Mutations in an antibody Fv against a Chryseobacterium tetratricopeptide repeat protein

Target, a tetratricopeptide repeat protein from Chryseobacterium: NKFDVGIFLLKKIIQKFPSRVVAYLNLADNYWAINDKDLAKKNYKKYIELMKSQNKDQSKIPQRVFERIK

Starting Fv, with the heavy chain (HC) and light chain (LC) each numbered sequentially: VH: QVQLQQSGPELVRPGVSVKISCKGSGYTSRYYSMHWVKQSHAKSLEWIGVFLTPSGYKNYNQKFKGRATMTVDKSSSTAYMELARLTSEDSAIYYCARIQLHPGGVHLPIYWGQGTSVTVSS VL: DIVLTQSPASLAVSLGQRATISCRASESLESLGFQVLNWFQQKPGQPPKLLISAADFDVSGVPARFIGSGSGTDFSLNIHPVEEDDTAMYFCQQLGGSRRTFGGGTKLEIK

Co-folded model of the target and the binder:
């Protein structure tokens, strides 16, 4: 449970691959797990945005994403 | 101008505690990680831990767990690190270091305090 | 703990030449395709300054002549061309283990 290292790695993934959709989902989940809900919501919204703009199967968006961005 | 200002030098006897402050100014975001680092000699750096704000998430180096306590006073933008039961081995310069958190992949620079000298002598 | 061994302990390099500093880890620092190793510079009387993130990622405000490389257990920091302002201690730091650790440091002098 080293959320600080996980966040570091996911930010590097995004820095190198800014359109890698799953990285934003994972980063949001990490921020949510440590109760940084504002940062989590921003990353969930980016995840949804990229799922849509890349024409990905939106039925694969986890329900928690919609619940947590409210 | 972004900066971190640490409290002044401490000269203390063994067995007491010291509480070092690290006050931030010039920052526009409340989302950051604060790290604490000990330096006993020019080549002897040790990471003490990290405090993520506003979440309150903490991760301590096991070597310091139980002796080091990190806190943040959000109203004054001041972080604290208290080290208990000091011995001569705790004599060192202690640094705070702040990394602003960003929702995306932007890696912001690390800002360091000037260091706080702690001397433990009997 | 993951042990970081830096070499050499000190070196003197002529102005304009290349300085190469090595950092060897006791176990792989690869995580999710990235190397959880940073490089710091520390000038006398100053706190450390981040030079290289994740083995070879550029850091804003750091001159391009500082180049990090390596993967797994073997990493290096190259400084070319070396300038007088580069006289400092250099440290690698790993984030892969149960706690973050630093290498023993390398002193660089410009002769």
């Amino acid at each position: 449970n080293k959320f600080d290292v996980g966040i570091f790695l996911l930010k590097k993934i995004i820095q190198k691959f800014p359109s890698r959709v799953v990285a934003y989902l994972n980063l949001a989940d990490n921020y949510w797990a440590i109760n940084d809900k504002d940062l989590a919501k921003k990353n969930y919204k980016k995840y949804i945005e990229l799922m849509k703009s890349q024409n990905k199967d939106q039925s694969k968006i986890p329900q928690r994403v919609f619940e947590r961005i409210k | 101008q972004v900066q971190l200002q640490q409290s002044g030098p401490e000269l203390v006897r063994p067995g007491v505690s010291v509480k070092i402050s690290c006050k931030g100014s010039g920052y526009t975001s409340r989302y950051y990680s604060m790290h604490w680092v000990k330096q006993s000699h020019a080549k002897s750096l040790e990471w003490i831990g990290v405090f993520l704000t506003p979440s309150g998430y903490k991760n301590y180096n096991q070597k310091f767990k139980g002796r080091a306590t990190m806190t943040v006073d959000k109203s004054s933008s001041t972080a604290y690190m208290e080290l208990a039961r000091l011995t001569s081995e705790d004599s060192a310069i202690y640094y705070c270091a702040r990394i602003q958190l960003h929702p995306g992949g932007v890696h912001l620079p690390i800002y360091w305090g000037q260091g706080t000298s702690v001397t433990v002598s009997s | 703990d993951i042990v970081l061994t830096q070499s050499p302990a000190s070196l003197a390099v002529s102005l304009g030449q290349r300085a190469t500093i090595s950092c060897r880890a006791s176990e792989s620092l690869e995580s999710l395709g990235f190397q959880v190793l940073n490089w710091f510079q520390q000038k006398p009387g100053q706190p450390p300054k981040l030079l290289i993130s994740a083995a070879d990622f550029d850091v804003s405000g750091v001159p391009a002549r500082f180049i990090g490389s390596g993967s797994g257990t073997d990493f290096s920091l190259n400084i070319h061309p070396v300038e007088e302002d580069d006289t400092a201690m250099y440290f690698c730091q790993q984030l892969g283990g149960s706690r973050r650790t630093f290498g023993g440091g390398t002193k660089l002098e410009i002769k």

All structures and binding outcomes here are computed predictions, not measurements.

Variant 1. L to I at HC position 52, together with A to K at LC position 54, greatly reduces predicted binding. HC L52, in CDR-H2, only grazes target D4, I7 and I34, while LC A54, in CDR-L2, rests against target K12. The variant has no reliable pose. A lysine beside K12 could be repelled, but neither mutation is tested alone. The starting design remains the baseline.

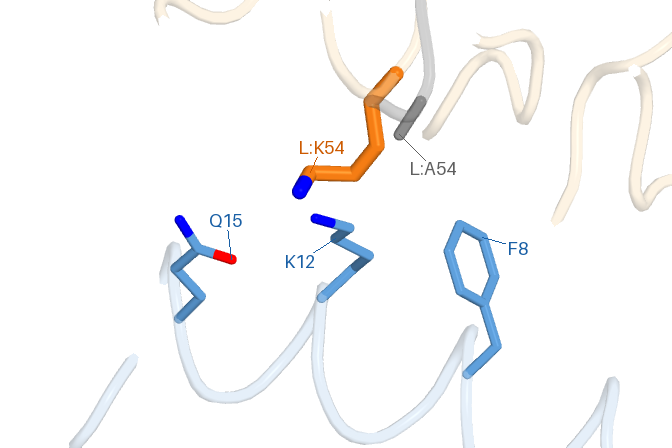
LC A to K at position 54 near target F8, K12 and Q15, with the variant laid onto the earlier pose (old side chain gray, new orange, target blue). In every panel, a dashed line is a polar contact in that particular model; the text follows the consensus of the predictions, so the two can differ.

Variant 2. With L to V at HC position 101, predicted binding is essentially unchanged. This CDR-H3 leucine packs against target L39, whereas the shorter valine only brushes target K11, Y31 and L39. HC H102 and P103 lose backbone hydrogen bonds, while HC L108 gains packing on target K11, perhaps compensating. The baseline stays.

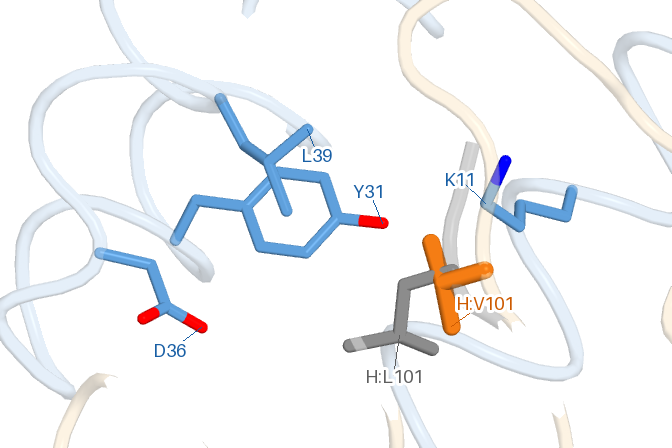
HC L to V at position 101, with target K11, Y31, D36 and L39.

Variant 3. T to R at HC position 53 is predicted to be harmless and is not kept. The CDR-H2 threonine scarcely reaches target D36, and arginine finds no lasting contact, so its charge appears to go unused.

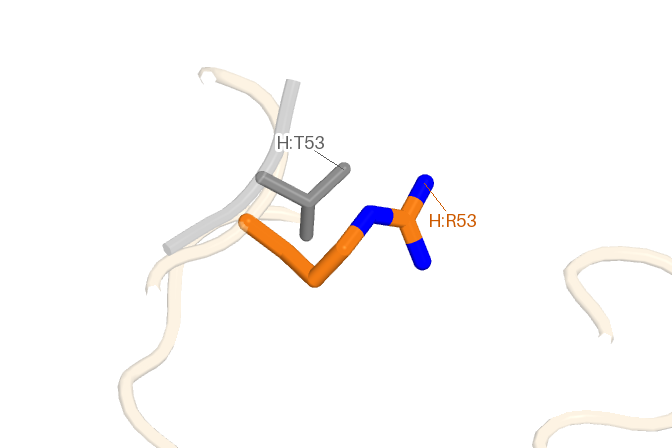
HC T to R at position 53, with no target residue close enough to draw.

Variant 4. H to R at HC position 102 leaves predicted binding about the same. In CDR-H3, a backbone hydrogen bond to target K11 gives way to salt bridges with target D36 and D38 and packing on D36 and L39. The pose shifts, and HC R30 and Y31 lose their hold on target D38. The new charge pairs seem to replace existing interactions more than add to them, and the baseline stands.

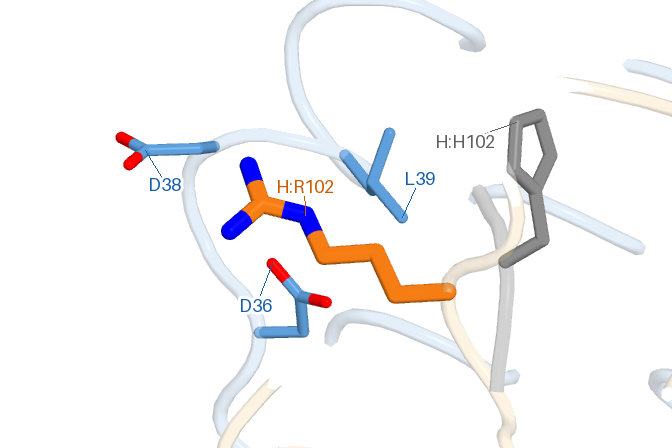
HC H to R at position 102, with target D36, D38 and L39 and the old binder laid onto the new pose.

Variant 5. P to G at HC position 54, combined with G to K at LC position 96, improves predicted binding. Both original residues make only glancing contact. Now the backbone of HC G54 (CDR-H2) hydrogen bonds to target N35, and that of LC K96 (CDR-L3) to target K2. HC R30 and Y31 release target D38, and HC Y31 settles against N35. Glycine offers flexibility and a backbone NH that proline lacks, which may help, but the two mutations' effects cannot be separated. Both enter the baseline.

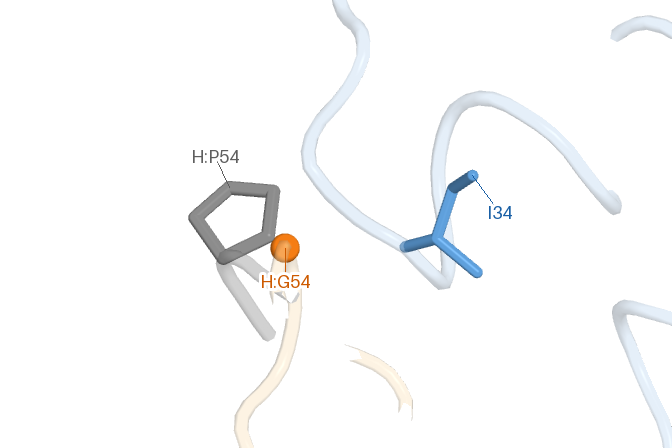
HC P to G at position 54, with target I34 and the old binder laid onto the new pose.

Variant 6. S to N at HC position 55 is predicted to strengthen binding. Serine packs on target I34. Asparagine keeps that contact and adds a hydrogen bond to the backbone of target A33, while nearby HC L52 gains packing on target F3. The longer amide side chain plausibly reaches a carbonyl exposed near the end of the helix. This mutation is carried forward.

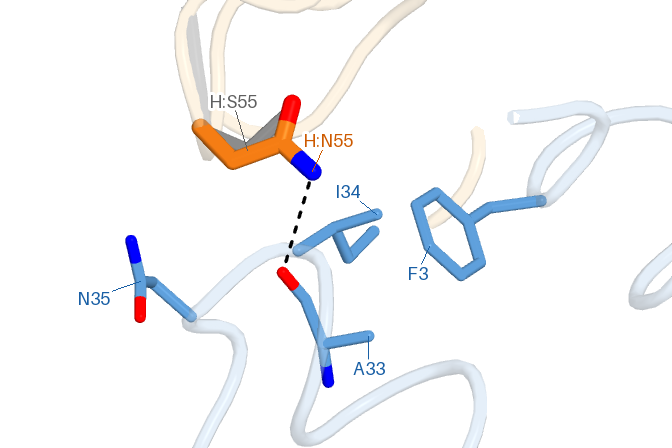
HC S to N at position 55, with target F3, A33, I34 and N35.

Variant 7. With Y to Q at HC position 31, the Fv is expected to be a weaker binder. The CDR-H1 tyrosine hydrogen bonds to the backbone of target N35 and lies against N35 and D36. Glutamine merely skims target I34, and hydrogen bonds from HC H102 to target D36 and from CDR-L3 to target K2 disappear. A flexible polar chain apparently cannot stand in for the ring, so tyrosine stays.

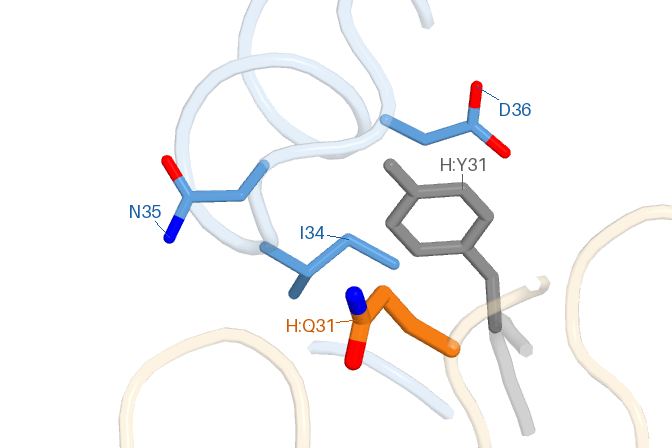
HC Y to Q at position 31, with target I34, N35 and D36.

Variant 8. H to S at HC position 102 has little effect on predicted binding. In the current baseline, histidine hydrogen bonds to target D36 and packs on D36 and L39. Serine keeps only the hydrogen bond, suggesting that the packing is dispensable. Histidine is retained.

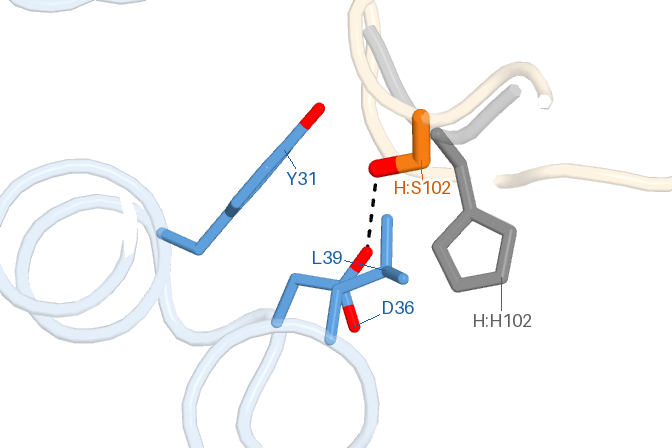
HC H to S at position 102, with target Y31, D36 and L39.

Variant 9. L to N at HC position 101, along with K to S at LC position 96, is predicted to be harmful. Leucine now packs on target D4 and I34, with a backbone hydrogen bond to target Y31. Asparagine instead hydrogen bonds to target K11 and Y31 and packs on Y31 and L39. HC H102 loses its contacts with target D36 and L39, and LC S96 lacks the bond to target K2. Either mutation could be responsible, and neither is kept.

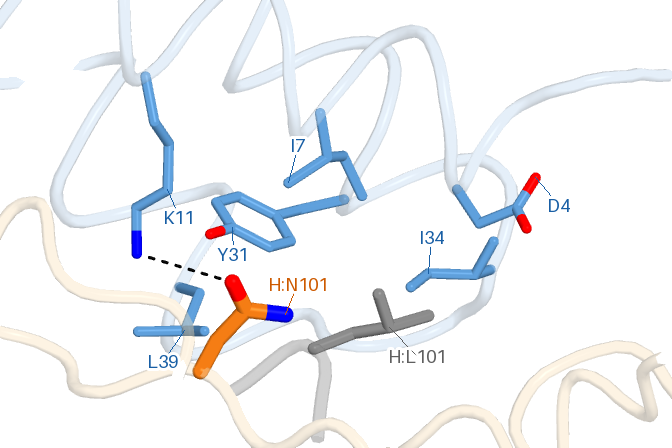
HC L to N at position 101, with target D4, I7, K11, Y31, I34 and L39.

Variant 10. Y to S at HC position 31 reduces predicted binding. Like glutamine, serine gives up the contacts with target N35 and D36 and only grazes I34. HC H102 again lets go of D36, suggesting that the tyrosine also supports CDR-H3 against this target loop. The baseline is unchanged.

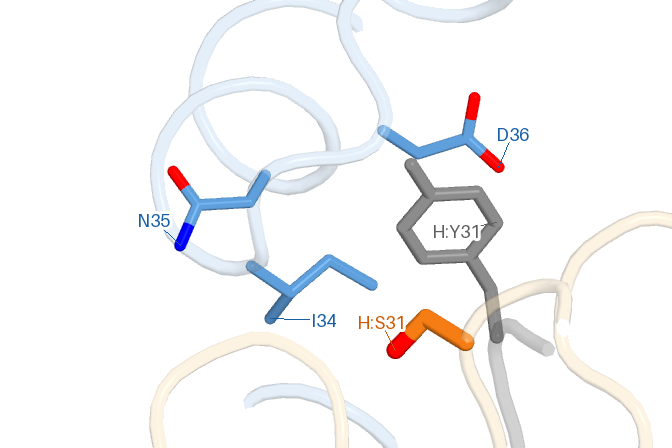
HC Y to S at position 31, with target I34, N35 and D36.

Variant 11. Y to I at HC position 31, paired with F to W at LC position 34, is predicted to weaken binding sharply. Isoleucine packs on target I34 and D36 but cannot supply tyrosine's hydrogen bond to N35. In CDR-L1, tryptophan keeps phenylalanine's contacts with target K12, I13 and K16 and adds L9. The loss fits the other replacements of HC Y31, although the larger LC ring may contribute. Both mutations are dropped.

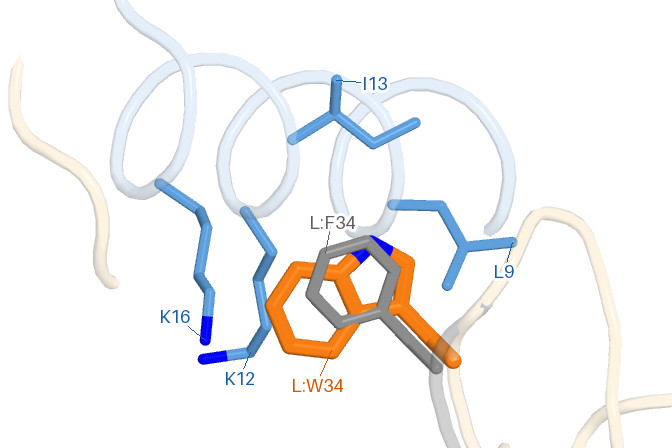
LC F to W at position 34, with target L9, K12, I13 and K16.

Variant 12. S to T at HC position 33 yields an Fv expected to bind more weakly. The CDR-H1 serine is only in slight contact with target D4, while threonine hydrogen bonds to it and packs against it. Elsewhere, packing on target I34 grows, but HC H102 loses packing on target D36, LC F34 leaves K16, and LC S53 loses its hydrogen bond to K12. The added methyl may nudge the Fv out of place, though the contacts give no clear explanation. Serine stays.

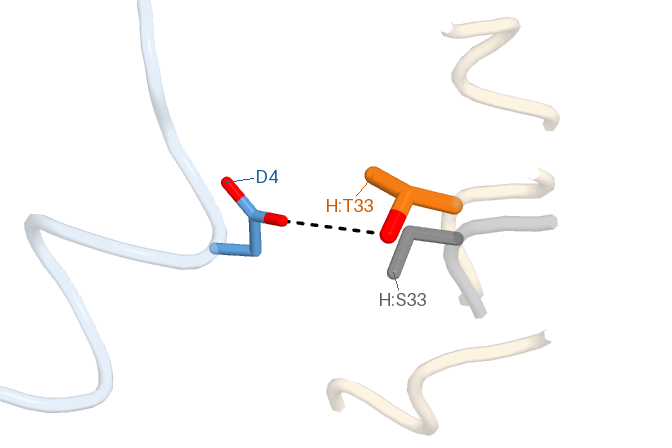
HC S to T at position 33, with target D4.

Variant 13. After L to M at HC position 108, predicted binding is about unchanged. Both side chains pack from CDR-H3 onto target I7, F8 and K11, so this helix face seems to accept either hydrophobic shape. The baseline keeps leucine.

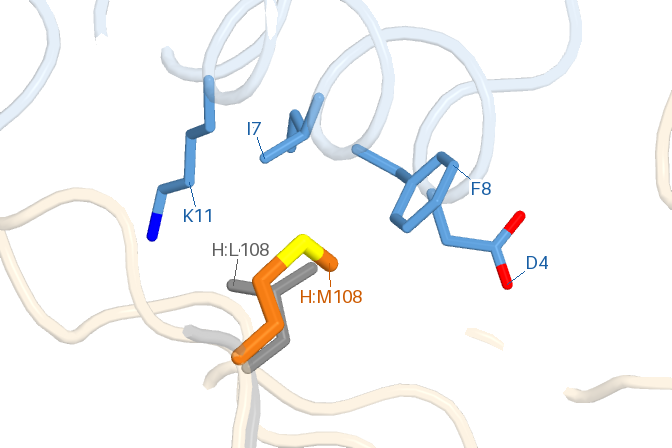
HC L to M at position 108, with target D4, I7, F8 and K11.

Variant 14. L to V at HC position 52 is predicted to be helpful. Leucine packs on target F3 and D4, whereas valine packs on F3 and I34, trading a charged neighbor for a nonpolar one. HC N55 gains packing on target A33, and HC Y57 on F3. The smaller side chain may let CDR-H2 sit closer, although why the similar isoleucine fared differently in the paired variant 1 remains unresolved. Valine joins the baseline.

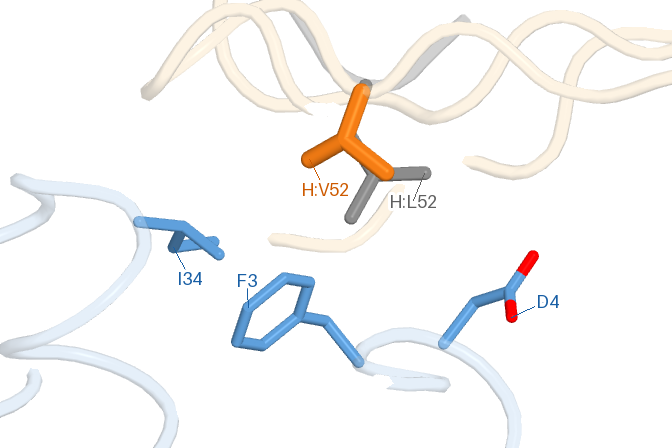
HC L to V at position 52, with target F3, D4 and I34.

Variant 15. L to K at HC position 101 strongly reduces predicted binding. Lysine keeps the packing on target I34 and the backbone bond to target Y31, and adds a salt bridge and a hydrogen bond with D4. However, packing is lost between HC S33 and target D4, HC N55 and target A33, and HC H102 and target D36. Burying a charge here probably costs more than the salt bridge returns. Leucine is kept.

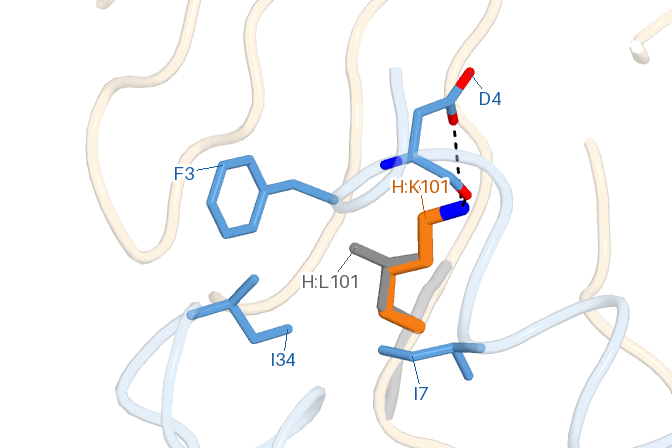
HC L to K at position 101, with target F3, D4, I7 and I34.

The best design is variant 14, which has a confidently modelled interface and is expected to be a much stronger binder than the start. It carries L to V at position 52, P to G at position 54 and S to N at position 55 in the HC, and G to K at position 96 in the LC.

Final sequence: VH: QVQLQQSGPELVRPGVSVKISCKGSGYTSRYYSMHWVKQSHAKSLEWIGVFVTGNGYKNYNQKFKGRATMTVDKSSSTAYMELARLTSEDSAIYYCARIQLHPGGVHLPIYWGQGTSVTVSS VL: DIVLTQSPASLAVSLGQRATISCRASESLESLGFQVLNWFQQKPGQPPKLLISAADFDVSGVPARFIGSGSGTDFSLNIHPVEEDDTAMYFCQQLKGSRRTFGGGTKLEIK

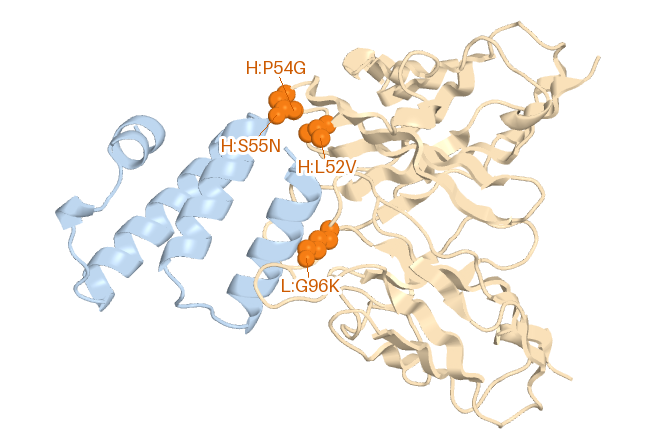
The final complex, with the target pale blue, the binder pale orange and side chains that differ from the start as orange spheres.

Against this target, the predictions favor a close fit around A33 to D36. That means tyrosine at HC 31 to cover and hydrogen bond to the loop, asparagine at HC 55 to reach the A33 backbone, and compact valine at HC 52 against F3 and I34. Glycine at HC 54 is favored in combination with LC K96, which itself makes no steady contact in the final model. HC 101 suits a nonpolar side chain, while HC 102 tolerates varied polar residues that can pair with target D36.

In the final model, target D4 is held by HC S33, HC H35 and LC R100. The helix face from I7 to K16 takes hydrophobic and aromatic side chains from HC V106 and L108 and LC L32, F34, A54 and F57, although most of these are not tested individually.

The predictions argue against replacing HC Y31, putting lysine at HC 101 or enlarging HC S33 to threonine. More tentatively, they disfavor asparagine at HC 101 and lysine at LC 54, each seen only alongside another mutation. An added salt bridge or hydrogen bond does not reliably improve predicted binding when existing contacts are lost with it.